# Fitting a nanobody around a target tryptophan

A tryptophan in a loop near the target's C terminus sat at the centre of this binding site. The target was an Actinomycetes membrane protein implicated in regulation of membrane protease activity, possibly a single domain of it, and the binder was a 124-residue nanobody. Nothing was measured in the lab: all structures and binding outcomes here are computational predictions.

Target sequence: MDPEVVGKLGTVVTRIRGGERPGEVVVLVRGTKETFIAYSDDPIDLDETVLVFSSRGNRAVDVTPAPWAVV

Starting nanobody: EVQLVESGGGLVQPGGSLRLSCAASGFRLSDVYMSWVRQAPGKGLEWVAVIHPKIDFTDYVDSVKGRFTISRDNAKKSLYLQMNSLRAEDTAVYYCARVKPTGGRTLLDGIDVRGQGTLVTVSS

Modelled complex:
Amino acid sequence: MDPEVVGKLGTVVTRIRGGERPGEVVVLVRGTKETFIAYSDDPIDLDETVLVFSSRGNRAVDVTPAPWAVV
Amino acid sequence: EVQLVESGGGLVQPGGSLRLSCAASGFRLSDVYMSWVRQAPGKGLEWVAVIHPKIDFTDYVDSVKGRFTISRDNAKKSLYLQMNSLRAEDTAVYYCARVKPTGGRTLLDGIDVRGQGTLVTVSS
């Protein structure tokens, strides 16, 4: 569990294909950029901004698109 | 049937406050992103604030940060916007909106339900 990452915005750096096929996101947390394994029910493309809404532990997180944050 | 009904708009002097309300029916606020968006006379829609359905996350357009607060009451199926320190540029029709956050789209493109709006006029 990583409670500090929940509520943070991140950027997709490895495409999230959806379901059980994760990608990767970079999140600014603890004063530095950290990479997490990122799951989403729906696919999310490279360079999109996401919100981390849950931590699975083992540096895995659940994310959803955050479209307000990029534009 | 899904409906959103805004209320609480009106005429207020600069520096004043208003609280907008949005009554939702036909769905649960705890399952969706909700947003307040606005349209000033002669301008396009602008997102104002967004709230996540489950975690403690809100965000605001820079021009209203520190002055506006979005909140919800899931039991009452109600969304609120507390607007303080109002300025003339806040004059607009304000809409409550349900948003599907889809990759590759803006927040405004993700609006699938919005109400008819409530007019806020900030004038001396």

Numbering runs sequentially along each chain, with no antibody scheme. The target's tryptophan, W68, began surrounded by the binder's Y33 in CDR1, W47 in the framework, V50, F57 and D59 in CDR2, and L107 in CDR3. CDR2 also covered a hydrophobic patch formed by target V6, L9, L51 and F53, while CDR3 reached target P65 and E48. Each trial applied mutations to the best design so far, called the template, and was compared with it.

Trial 1. With Y33H, the binder was expected to bind far less tightly. The CDR1 tyrosine had rested against target T64 and W68, whereas the histidine variant could not be placed reliably on the target. A smaller, more polar ring probably made a poor partner for the tryptophan, and the mutation was dropped.

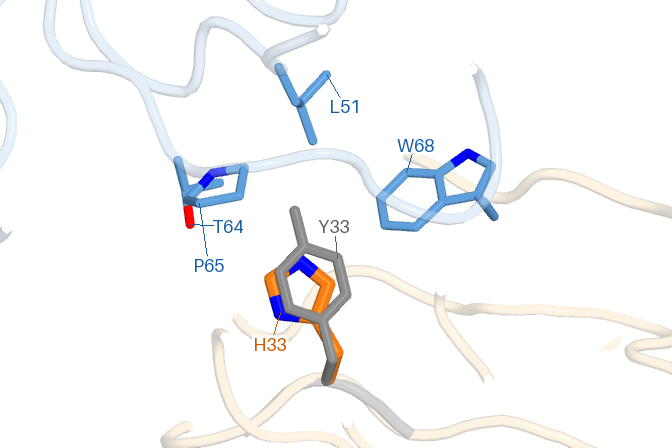
Y33H laid onto the earlier pose near target L51, T64, P65 and W68, with the old side chain gray, the new one orange and target residues blue. Here and below, any dashes link polar atoms that lie close in one sampled model; some don't hold up in repeat predictions, and the text doesn't count them.

Trial 2. Benchmarked against the template, the R28S variant ranked higher for predicted binding. Neither arginine nor serine at this CDR1 position kept up any contact with the target, so the contacts did not explain the gain. The variant became the template.

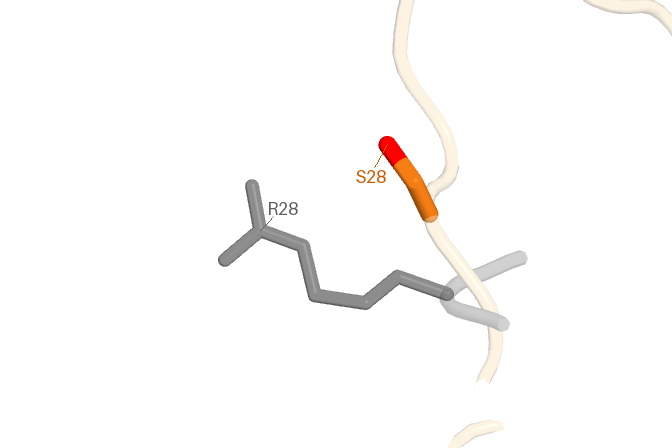
R28S, with no target residue close enough to draw.

Trial 3. Upon Y33F and G103A, the complex was predicted to form more readily. In the template, Y33 had touched target L51 and W68 and hydrogen-bonded to the backbone of P65. Phenylalanine gave up that bond but lay against target L51, T64 and W68. In CDR3, glycine had only grazed target E48 and P65, while alanine settled against both and reached I44. Binder P101 also gained contact with target P67 and W68. Closer nonpolar packing plausibly helped, though neither mutation was tested alone. Both were carried forward.

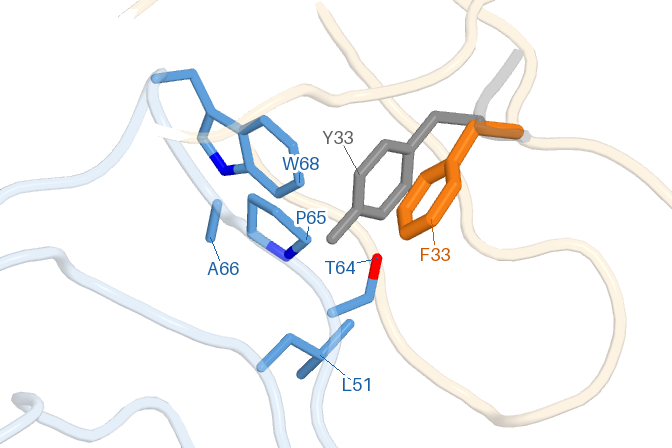
Y33F beside target L51, T64, P65, A66 and W68.

Trial 4. The predicted outcome of F33L and R105E for engagement of the target was a loss. Leucine kept target W68 but no longer reached L51 or T64, and binder P101 lost touch with W68. CDR3 position 105 merely brushed target P67 with either charge. Losing the broad aromatic ring seemed the likelier cause, although the charge reversal may have contributed. Neither mutation was kept.

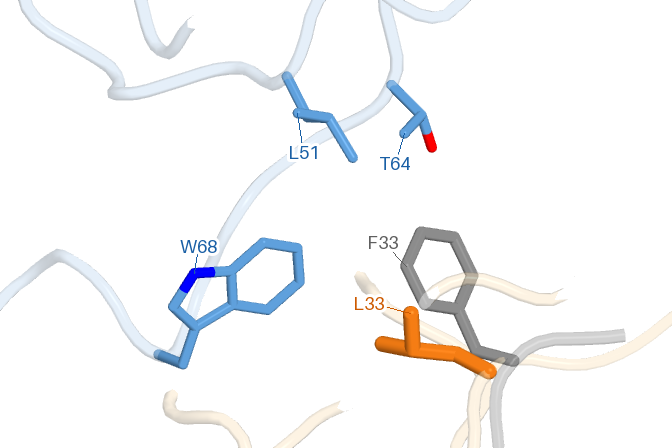
F33L beside target L51, T64 and W68.

Trial 5. Under A103T, modelled binding to the target was severely impaired. Threonine made a hydrogen bond to target E48 but lost alanine's packing against I44, E48 and P65. Its branched, polar side chain apparently could not sit where a methyl group had, and the new bond did not compensate. The template kept alanine.

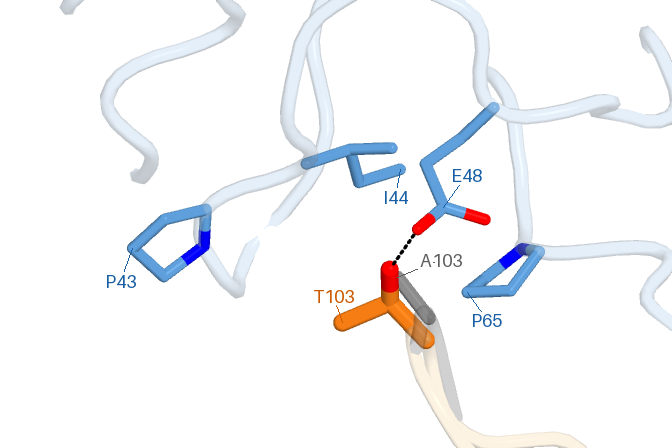
A103T beside target P43, I44, E48 and P65.

Trial 6. Following H52F and F57Y, the binder was predicted to bind much more weakly. These CDR2 residues had covered the target's hydrophobic strands, H52 lying on L51 and F53, and F57 bridging L9 and L51 to W68. The variant had no dependable docked structure, so this trial could not separate the effect of the larger ring at 52 from that of the added hydroxyl at 57. The pair was rejected.

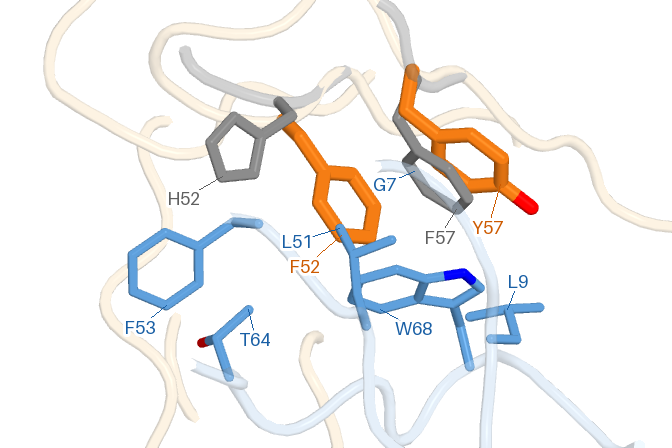
H52F and F57Y laid onto the earlier pose, near target L9, L51, F53 and W68.

Trial 7. With K100F and A103P, both in CDR3, the binder was expected to bind less tightly. Lysine had made glancing contact with target D42, and phenylalanine found no lasting partner. Proline still met target I44 and P65 but lost E48. It may also have restricted the backbone next to binder G104, which hydrogen-bonded to that glutamate in the starting design. Either mutation could have been responsible, and the template stood.

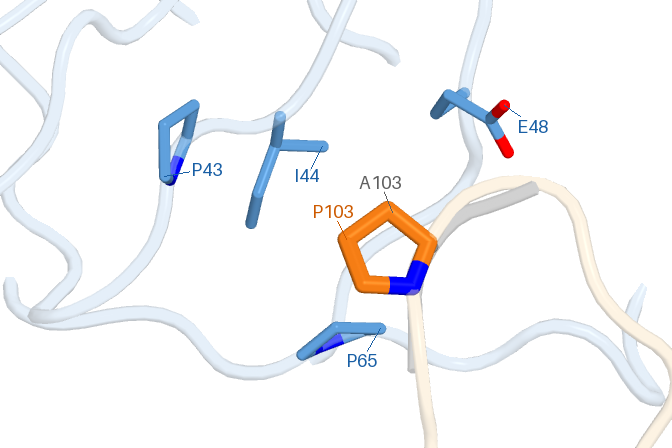
A103P beside target P43, I44, E48 and P65.

Trial 8. Set against the template, the variant carrying A103E and L107F ranked far lower for predicted binding. A103 had fitted against target I44, E48 and P65, and L107 against W68, but the new side chains could not be located with confidence. Repulsion between the added glutamate and target E48 was one plausible cause, and crowding at the tryptophan another. Both mutations were discarded.

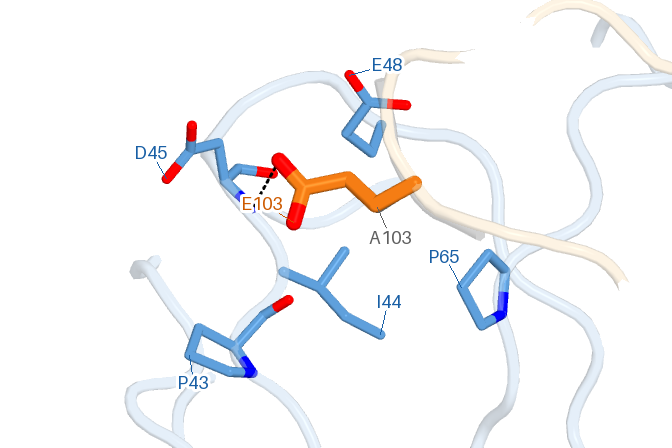
A103E near target I44, D45, E48 and P65.

Trial 9. Upon I55Y and K100N, the complex was predicted to form far less readily. I55 in CDR2 had nestled among target V6, L51 and F53, while K100 only skimmed target D42. No trustworthy arrangement emerged for the variant. Tyrosine may have been too long and polar for the isoleucine's niche, but its effect was not isolated. The template was unchanged.

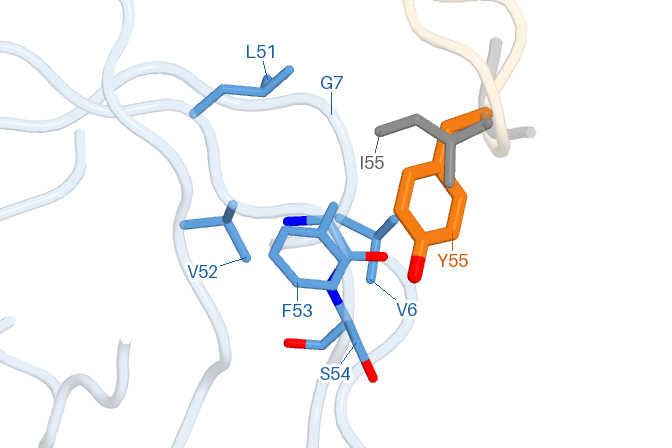
I55Y laid onto the earlier pose, near target V6, L51 and F53.

Trial 10. The computed outcome of K100D and T106L for engagement of the target was a large loss. Both CDR3 positions had been peripheral, K100 near target D42 and T106 near P67, and the variant's placement was uncertain. Such light contacts did little to explain the drop. Aspartate might have repelled target D42, or the loop might have changed shape. Neither mutation was retained.

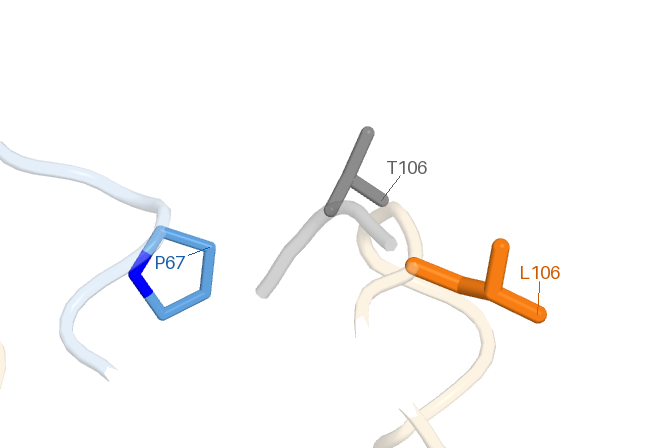
T106L laid onto the earlier pose, near target P67.

Trial 11. Under F57Y alone, predicted binding to the target was improved. Tyrosine preserved the ring's contacts with target L9, L51 and W68 and added a hydrogen bond to W68. Meanwhile, binder D59 lost its own hydrogen bond to that tryptophan, and binder P101 lost contact with target P67. Packing and hydrogen bonding through the same side chain apparently made a worthwhile exchange, and F57Y joined the template. The result also pointed to H52F, alone or in combination, as the problem in trial 6.

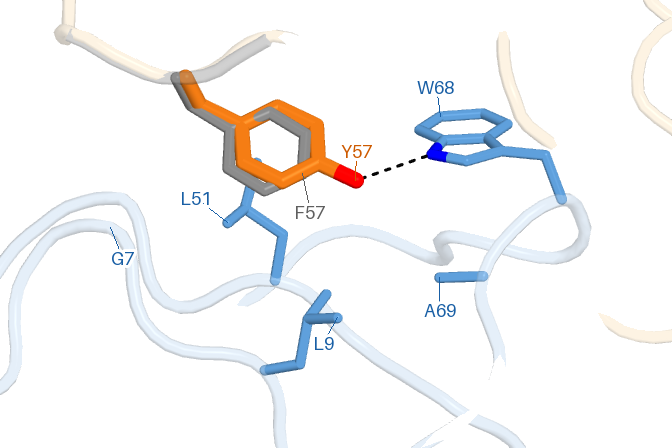
F57Y beside target G7, L9, L51, W68 and A69.

Trial 12. Following V50I and T102I, the binder was predicted to bind more strongly. Position 50 in CDR2 still pressed against target W68, and position 102 in CDR3 still only grazed P65 and P67. Both mutations added hydrophobic surface, which may have helped, but the unchanged contacts gave no clear explanation. Both entered the template.

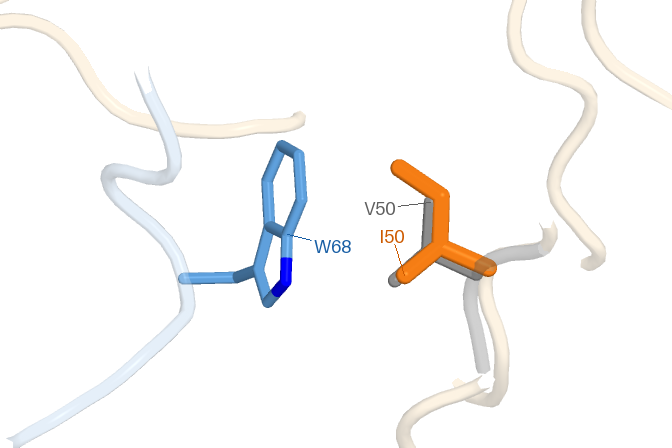
V50I beside target W68.

Trial 13. With P101Y, the binder was expected to bind far less tightly. This CDR3 proline had been tucked against target P65 and W68, and the tyrosine variant yielded no convincing model of the complex. Proline probably supplied both a compact packing surface and a constrained backbone, neither of which tyrosine would reproduce. P101 stayed.

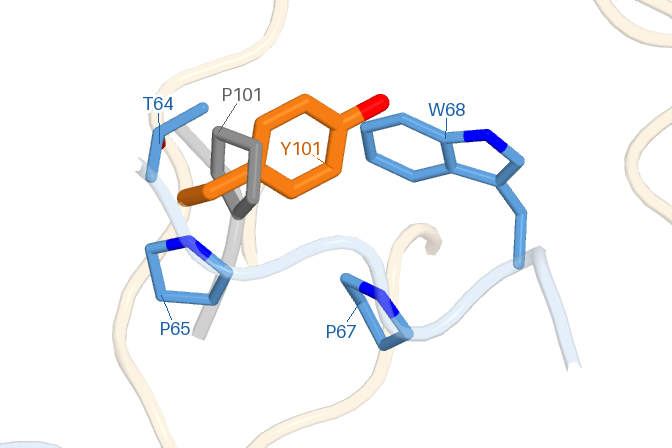
P101Y near target T64, P65, P67 and W68.

Trial 14. Benchmarked against the template, the L107Y variant ranked far lower for predicted binding. Leucine had flanked target W68, whereas tyrosine made only faint contact with target G7. Elsewhere, binder I55 came away from target L51, and binder A103 from target E48. Losses in both CDR2 and CDR3 suggested that the bulkier ring had shifted the whole nanobody. Leucine was kept.

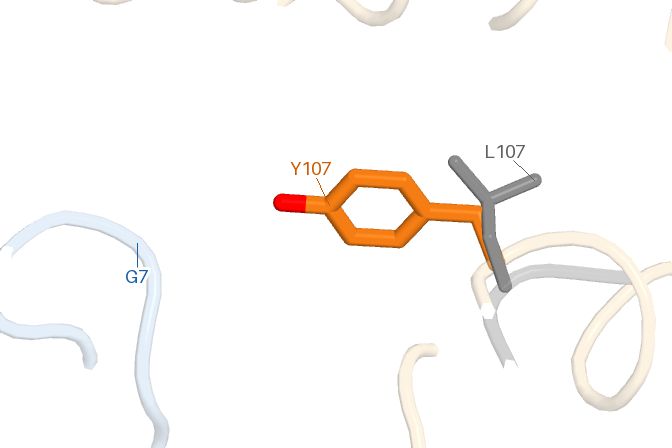
L107Y near target G7, with the old binder laid onto the new pose.

Trial 15. Upon G104R and R105F, the complex was predicted to form much less readily. The backbone of G104 in CDR3 had hydrogen-bonded to target E48, while R105 lay at the fringe near target P67. The variant had no well-defined binding geometry. Glycine can adopt backbone angles that other residues resist, so replacing it may have distorted the loop, though R105F could have shared the blame. The pair was dropped.

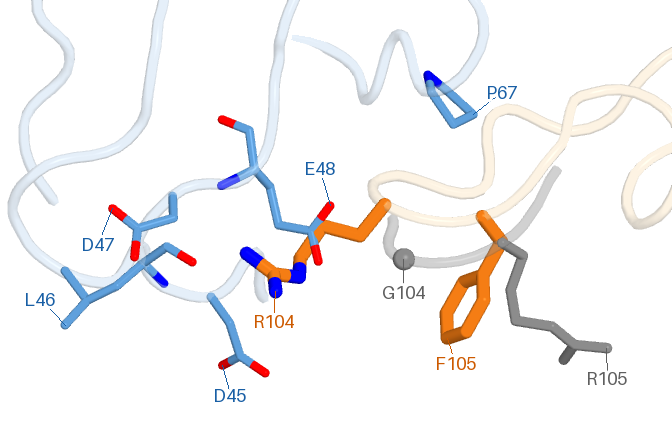
G104R and R105F laid onto the earlier pose, near target D45, D47, E48 and P67.

Trial 16. The predicted outcome of S28N and I50V for engagement of the target was essentially no change. Binder position 28 remained out of steady contact, and valine met target W68 as isoleucine had. Unless the two mutations offset each other, either side chain served at position 50, hinting that T102I mattered in trial 12. The template was left as it was.

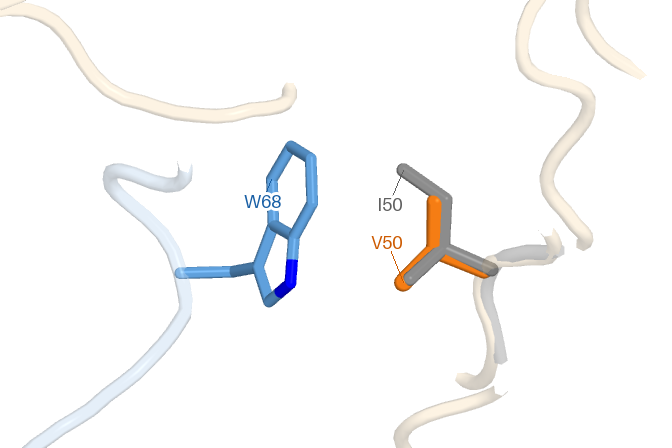
I50V beside target W68.

The best design overall came from trial 12. It carried R28S, Y33F, V50I, F57Y, T102I and G103A, ranked far above the start for predicted binding, and had a confidently modelled interface.

Final nanobody: EVQLVESGGGLVQPGGSLRLSCAASGFSLSDVFMSWVRQAPGKGLEWVAIIHPKIDYTDYVDSVKGRFTISRDNAKKSLYLQMNSLRAEDTAVYYCARVKPIAGRTLLDGIDVRGQGTLVTVSS

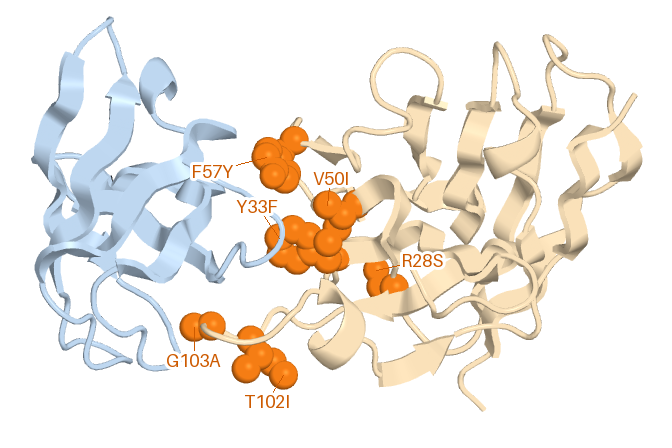
The whole final complex, with the target pale blue, the binder pale orange and side chains that differ from the start as orange spheres.

What the predictions favored for this target was a close, mostly nonpolar enclosure of its W68, built from binder F33, W47, I50, Y57, D59, P101 and L107. The best designs had phenylalanine at 33, isoleucine or valine at 50, and a hydrogen-bonding tyrosine at 57. Binder H52 and I55 covered the neighbouring target patch at L51 and F53. Near target E48 and P65, the predictions favored small binder residues: alanine at 103 for packing, and glycine at 104 with its backbone hydrogen bond.

The clearest things to avoid in the binder, each predicted to be costly alone, were histidine at 33, threonine at 103 and tyrosine at 101 or 107. Paired mutations cast less certain doubt on leucine at 33, larger side chains at 52, 55 and 104, proline or glutamate at 103, and replacing K100.